Biochemist: The target is a cyclophilin-like domain-containing protein from Aerococcus, possibly just one domain of it, and the binder is a 69-residue minibinder.

Target: MFDVLLETADRTYEAVFYENELTEILVDAMPFTIDLRDFMGQEKVGSIPIKLPSLKAQQVGTVEKGHLYLWANTDLVLFYKTFDTTYSYVNIGYFKNAKEVDALVSATEITVILRKNFNLNR

Starting binder: MTEKEKKEILEFLKRRFEHFAEEKGIDIELALFFAEIAYDKIIKDPDYKEKYNSLESKVLQELLKLKEQ

Co-folded model of the target and the binder:
């Protein structure tokens, strides 16, 4: 597992990325910035500024609050709600404290810097 | 619902349905037609924020059934 930081203008959040081919590339490219935009109060979505190899997305059945996903090999997606979905995703990680994502719900847009957490780098 | 909000919903649906069609080997024009159907259902429903996911999913399932016939 990789320990990562998501920095916003207001505070920094701790997250974990699962180890796979995709997340290795993302971590190696850190730090990088993503502009996330709210959709319908259920998720924030933004384009990852790094070209990624195509990994096979899977029908997850249910997306989970506080988890981070990749959609269409391009978009980072953060969900505020747990719900069933027909779409395929790659589950890339989660916030260490899922309740902290509630602080992000009301913002229409946020700029997030993704960084390695050098504390453990695991 | 403002016209800006409607435009954002339609663009989101088109992008999502197009990618779904690419993944499933479905004709893109058919998928975009179904995105318009989902859009119409969503903007006409006064509870669209609560029902968005179920309305979208129902339309995607119908699109998938056409592919599998």
């Amino acid at each position: 597992m990789f320990d990562v930081l998501l920095e916003t203008a207001d505070r920094t959040y701790e997250a974990v990325f699962y180890e796979n081919e995709l997340t290795e590339i993302l971590v190696d490219a850190m730090p990088f910035t993503i502009d996330l935009r709210d959709f319908m109060g259920q998720e924030k979505v933004g384009s990852i500024p790094i070209k990624l190899p195509s990994l096979k997305a899977q029908q997850v059945g249910t997306v989970e609050k506080g988890h981070l996903y990749l959609w269409a090999n391009t978009d980072l997606v953060l969900f505020y709600k747990t719900f069933d979905t027909t779409y395929s995703y790659v589950n890339i990680g989660y916030f260490k404290n899922a309740k902290e994502v509630d602080a992000l719900v009301s913002a229409t847009e946020i700029t997030v810097i993704l960084r390695k957490n050098f504390n453990l780098n695991r | 619902m403002t016209e800006k909000e409607k435009k954002e919903i339609l663009e989101f649906l088109k992008r999502r349905f197009e990618h779904f069609a690419e993944e499933k080997g479905i004709d893109i024009e058919l998928a975009l037609f179904f995105a318009e159907i989902a859009y119409d259902k969503i903007i006409k429903d006064p509870d669209y924020k609560e029902k968005y996911n179920s309305l979208e999913s129902k339309v995607l399932q119908e699109l998938l059934k056409l592919k599998e016939q």

What does the site look like?

Structural biologist: Target strands supply F39, E43, W71 and D75, and loops supply M40 and the stretch from F83 to S88. Binder helices 1 and 3 lie against them. All structures and outcomes here are computed predictions, not measurements. Each candidate is built from, and compared with, the incumbent, the best design so far.

Biochemist: How would E8->D, H19->I and N53->W together change the interaction?

Structural biologist: They would weaken it, the prediction says, leaving no reliable pose. Binder E8 pairs with target R37, H19 rests on target W71 and A72, and N53 hydrogen-bonds to target Q42 beside F83. Shortening the acid or losing either polar side chain could be responsible.

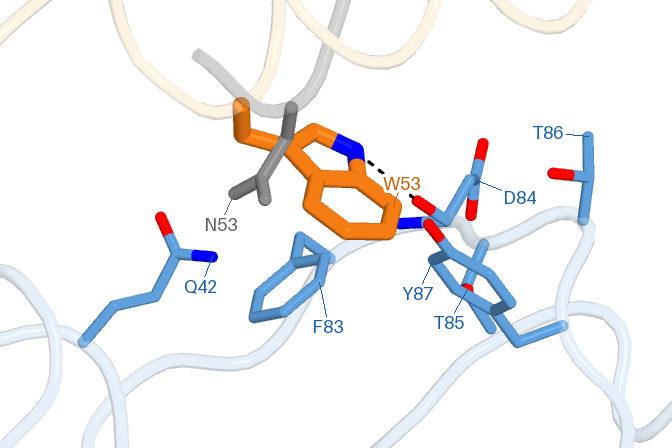
Binder N53->W near target Q42 and F83, with the old side chain gray, the new one orange and target residues blue. These views use one predicted model apiece and draw its polar contacts as dashes; the text goes by what most predictions agree on, which may be fewer bonds.

Biochemist: Is F12->K harmful or helpful to the complex?

Structural biologist: Harmful, by prediction, and the binder's placement becomes uncertain. Its F12 lies against target F39, where lysine probably brings a charge into a greasy contact.

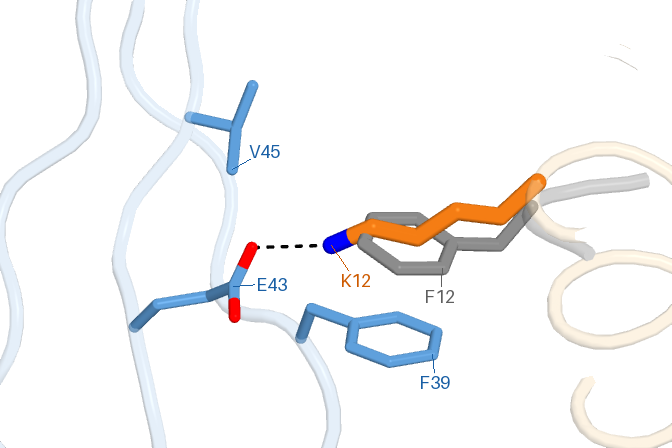
Binder F12->K near target F39, E43 and V45.

Biochemist: Is a candidate with F12->M, Y52->F and S57->N predicted to bind more weakly or more strongly?

Structural biologist: More strongly is the prediction, so it becomes the incumbent. Binder M12 keeps the contact with target F39, and F52 still covers target F39 and M40. Where binder S57 hydrogen-bonds to target T86, N57 also reaches the backbone of D84 and T86. Binder R16 loses its hydrogen bond to target Y89. This comparison alone can't divide the credit.

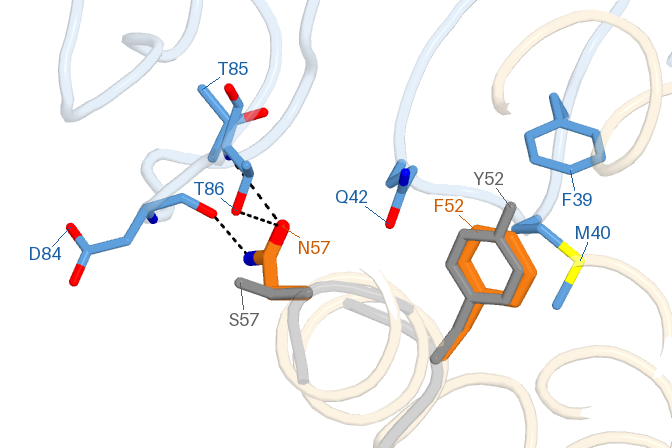
Binder Y52->F and S57->N with target F39, M40, D84 and T86.

Biochemist: Before I order I9->K, K24->R and E56->R together, are they expected to hurt binding?

Structural biologist: Yes, predicted binding suffers badly, with no dependable pose. Binder I9 touches target M40, K24 only grazes target Q59, and E56 both lies against and hydrogen-bonds to target Y87. Charging a nonpolar contact or reversing the charge at 56 could each be costly.

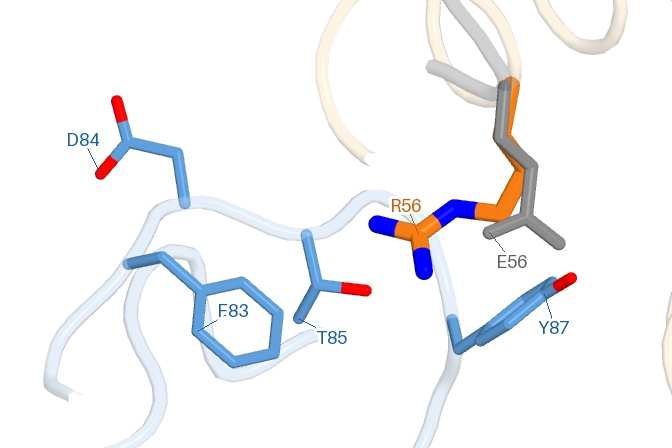
Binder E56->R near target F83, D84 and Y87.

Biochemist: Do R16->W, E23->V and E56->F improve predicted binding?

Structural biologist: No, modelled binding falls sharply and the docking is unresolved. Binder R16 forms a salt bridge with target E43 while lying against W71 and Y87, whereas binder E23 merely brushes target A57 and S88. The new rings can replace neither that charge pair nor the hydrogen bond from binder E56, which may explain it.

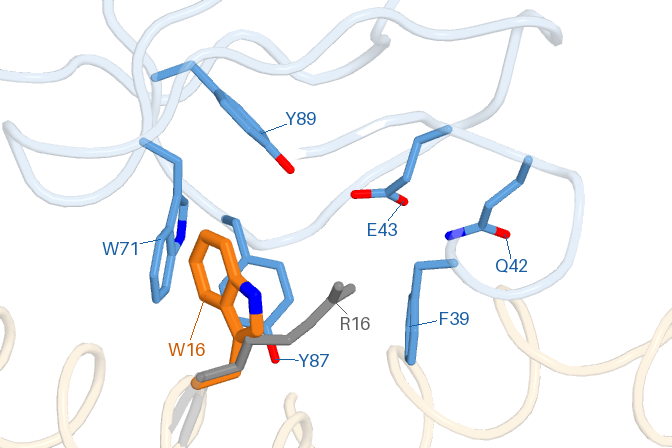
Binder R16->W, laid onto the incumbent's pose, near target E43, W71 and Y87.

Biochemist: How would going back with N57->S change the interaction?

Structural biologist: It would be expected to weaken it. Serine hardly reaches target T86, and the backbone hydrogen bonds to D84 and T86 disappear. Asparagine's longer amide, both donor and acceptor, seems to suit this loop, so N57 stays.

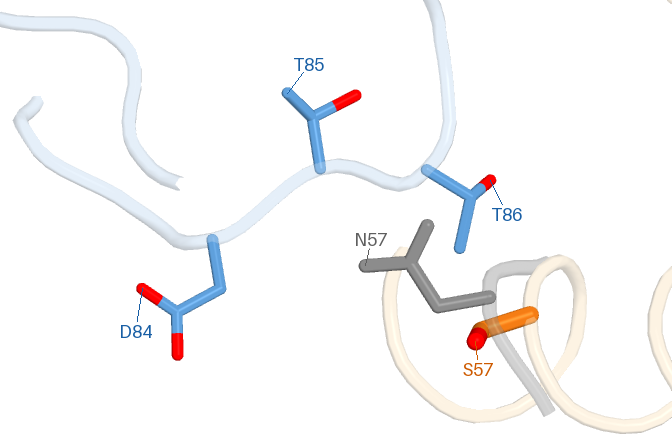
Binder N57->S beside target D84, T85 and T86.

Biochemist: Is Y48->R harmful or helpful?

Structural biologist: Neither; it is predicted to be roughly neutral. Binder Y48 leans on target M40, while arginine scarcely meets it, suggesting that this contact contributes little. The incumbent keeps its tyrosine.

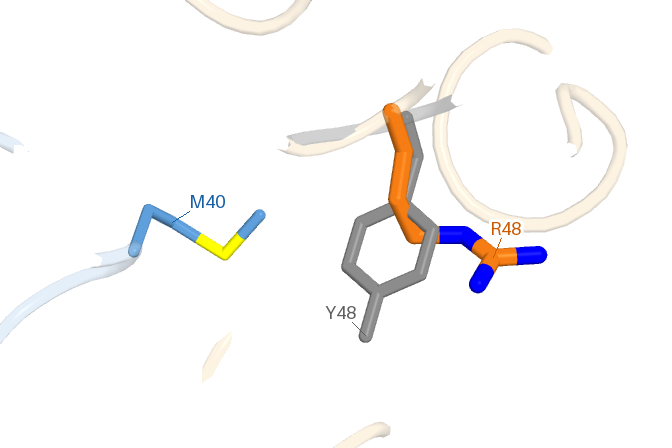
Binder Y48->R beside target M40.

Biochemist: Would the L60->M candidate be expected to bind more weakly or more strongly?

Structural biologist: Much more weakly, by prediction, with no trustworthy pose. Binder L60 sits against target T86 and Y87. Methionine is also nonpolar, so leucine's branched shape may matter, though the contacts don't explain so large a loss.

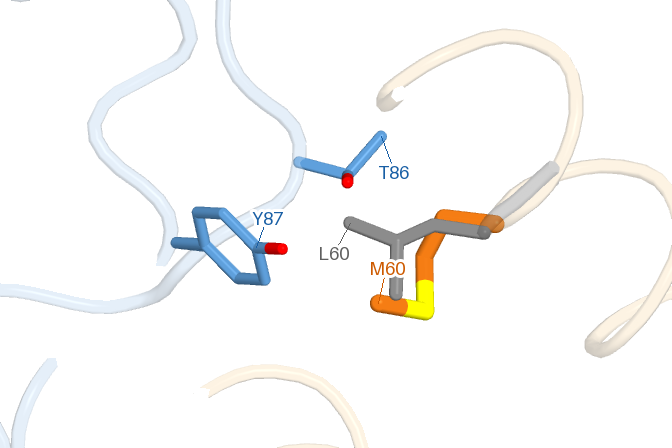
Binder L60->M beside target T86 and Y87.

Biochemist: If I order R15->K, R16->L and E56->M together, is binding expected to suffer?

Structural biologist: Yes, heavily in the prediction, and no clear arrangement emerges. Binder R15 lies on target W71, hydrogen-bonds to T74 and pairs with D75. Lysine keeps that charge, but the other replacements remove the polar groups facing target E43 and Y87. No single culprit can be named.

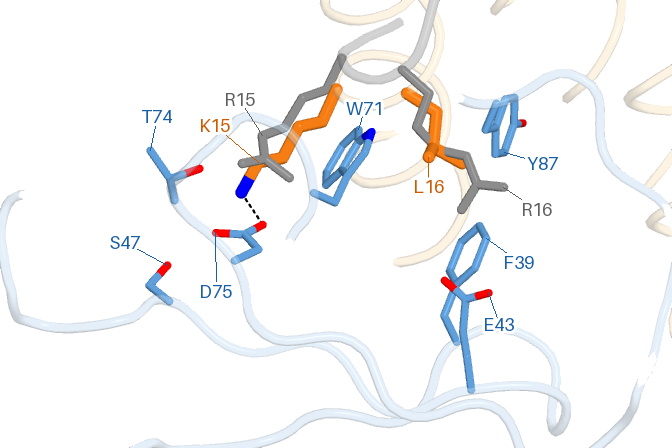
Binder R15->K and R16->L near target E43, W71, T74, D75 and Y87.

Biochemist: Does H19->F improve modelled binding?

Structural biologist: No, it is predicted to bind worse. Both rings contact target W71 and A72, so the contacts offer no clear reason. Histidine's smaller, polar ring may simply fit better.

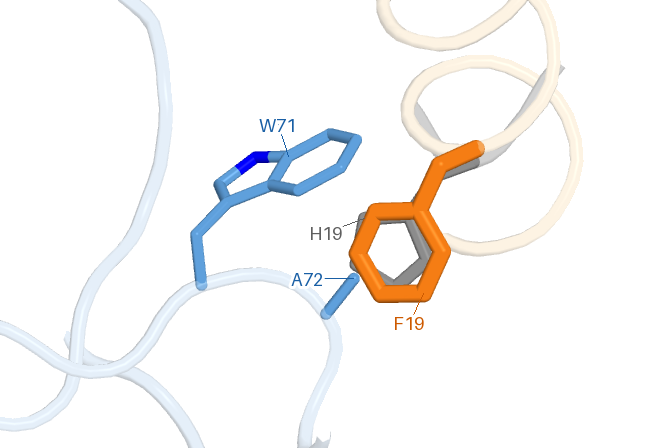
Binder H19->F beside target W71 and A72.

Biochemist: How would E56->L alone change the interaction?

Structural biologist: It would weaken it greatly in the model, which no longer settles on a pose. Leucine offers nonpolar surface but cannot hydrogen-bond to target Y87. That bond probably matters, consistent with the losses whenever a combination replaces binder E56.

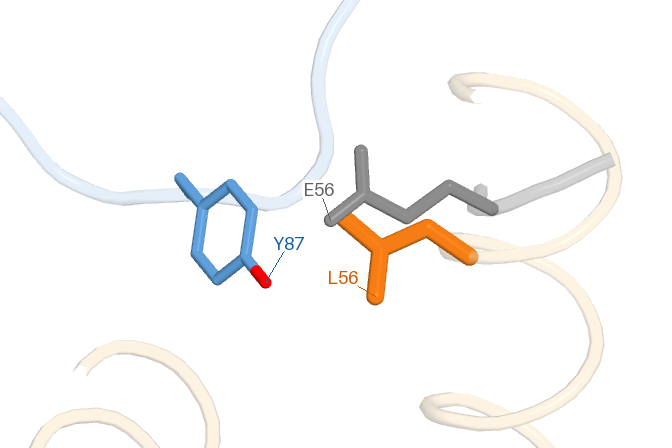
Binder E56->L beside target Y87.

Biochemist: Is F20->H harmful or helpful?

Structural biologist: Harmful, as computed. Binder F20 spans target T86 and Y87, while histidine retains only Y87. A larger, less polar ring apparently covers this patch better.

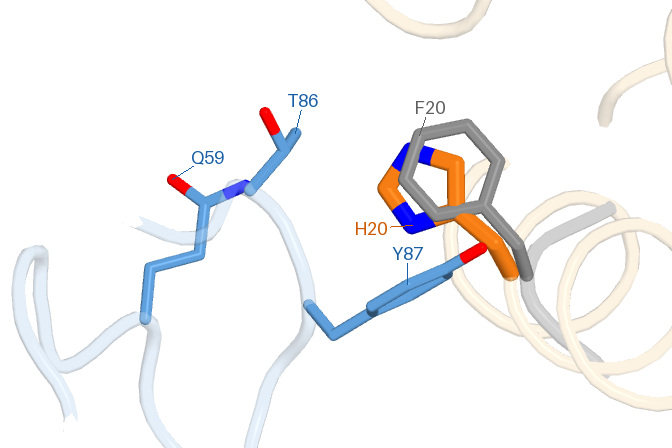
Binder F20->H near target Q59, T86 and Y87.

Biochemist: Would the R15->Y candidate have weaker or stronger predicted binding?

Structural biologist: Stronger, as modelled, and it is the new incumbent. Binder Y15 keeps the contact with target W71 and hydrogen-bonds to D75, giving up arginine's salt bridge and its bond to T74. A ring against tryptophan, with a hydroxyl for the acid, plausibly outweighs the lost charge.

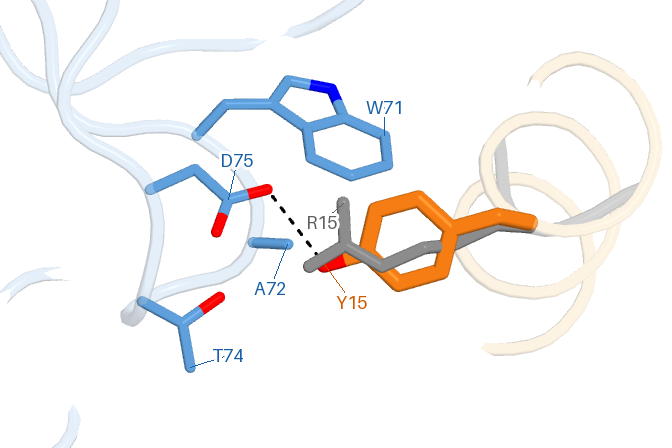
Binder R15->Y near target W71, T74 and D75.

Biochemist: Before R16->S goes on the order sheet, does it hurt?

Structural biologist: Yes, expected binding drops steeply and the pose becomes doubtful. Serine is presumably too short to cover target W71 and Y87, and it has no charge to offer E43.

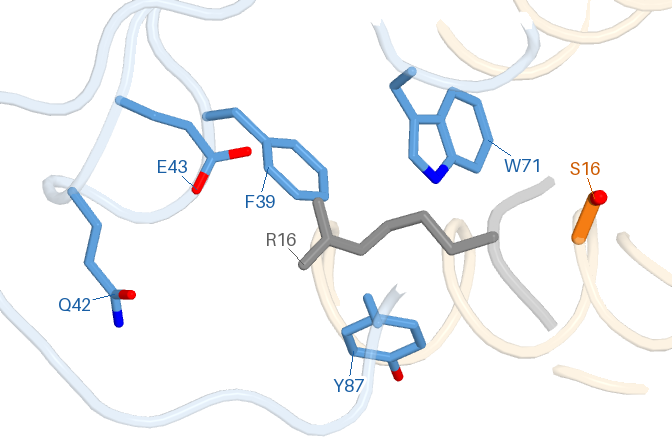
Binder R16->S near target E43, W71 and Y87.

Biochemist: Is V59->L expected to make it bind better?

Structural biologist: Yes, predicted binding rises greatly, so this candidate takes over. Neither valine nor leucine at this helix 3 position touches the target steadily. Elsewhere, binder Y15 gains a hydrogen bond to target T74 and packing against D75, and binder R16 now contacts target F39. Leucine favors helices more than valine does and may improve the binder's own packing, but that is inference.

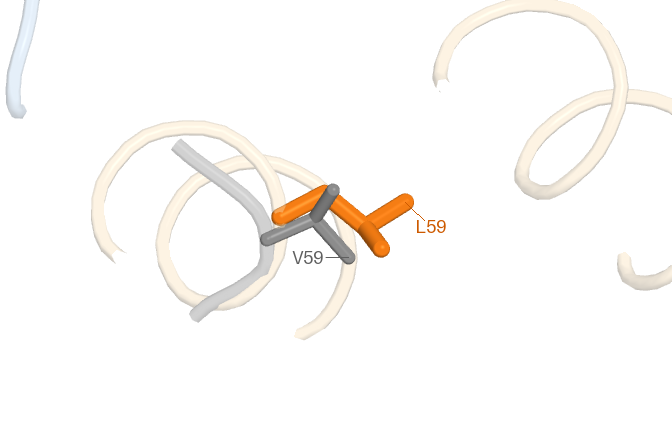
Binder V59->L, with no target residue close enough to draw.

Biochemist: How would R16->I change the interaction?

Structural biologist: It would weaken it severely, by prediction, with no convincing placement. Isoleucine is nonpolar, yet lacks arginine's reach across target F39, W71 and Y87 and its charge for E43. Together with the serine result, this suggests that neither small polar nor aliphatic side chains suffice.

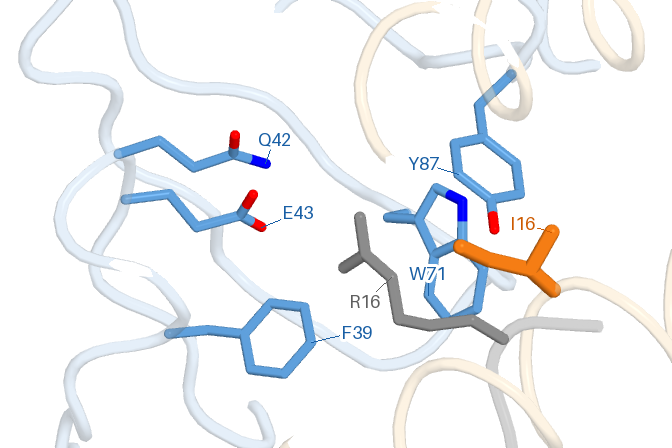
Binder R16->I, laid onto the incumbent's pose, near target F39, E43, W71 and Y87.

Biochemist: Are E23->N, F52->L and L60->I together harmful or helpful?

Structural biologist: Very harmful in the prediction, which leaves the complex undefined. Binder E23 is peripheral, but F52 covers target F39, M40 and Q42, and L60 meets target T86 and Y87. Losing the ring or moving the branch point could spoil the fit; their effects can't be separated.

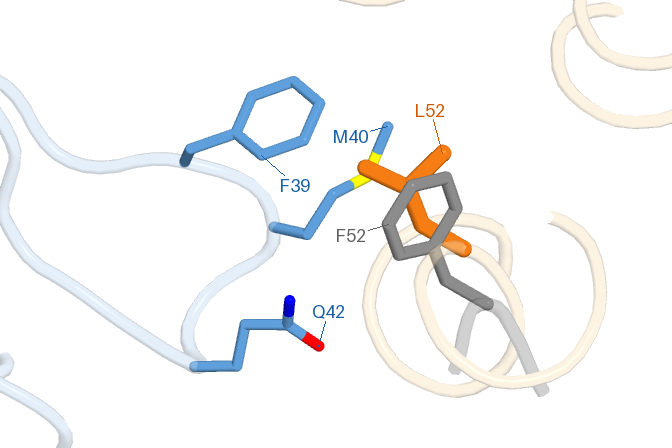
Binder F52->L, laid onto the incumbent's pose, near target F39, M40 and Q42.

Biochemist: Which design comes out best overall?

Structural biologist: The one carrying F12->M, R15->Y, Y52->F, S57->N and V59->L. It is predicted to bind far better than the starting design, with a confidently modelled interface.

Final binder: MTEKEKKEILEMLKYRFEHFAEEKGIDIELALFFAEIAYDKIIKDPDYKEKFNSLENKLLQELLKLKEQ

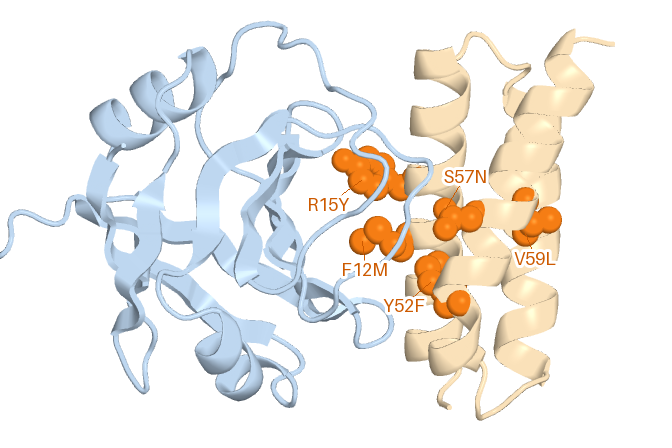
The final complex, with the target pale blue, the binder pale orange and side chains that differ from the start as orange spheres.

Biochemist: So what does this target want from a binder?

Structural biologist: The predictions favor nonpolar cover for its exposed rings, with well-placed polar partners. Binder R16 supplies length and positive charge for target E43 and the neighboring aromatics. Around target T86 and Y87, they favor a hydrogen-bonding glutamate at binder position 56, an amide at 57, phenylalanine at 20 and leucine at 60. Target W71 suits binder Y15 and H19, while target F39 and M40 are covered by nonpolar binder residues, including I9, M12 and F52. Leucine at binder 59 appears to help indirectly, and position 48 seems tolerant.

The predictions argue against replacing binder R16 or E56, putting lysine at 12 or shortening 57 to serine. Even similar-looking replacements at 19, 20 and 60 are expected to cost binding.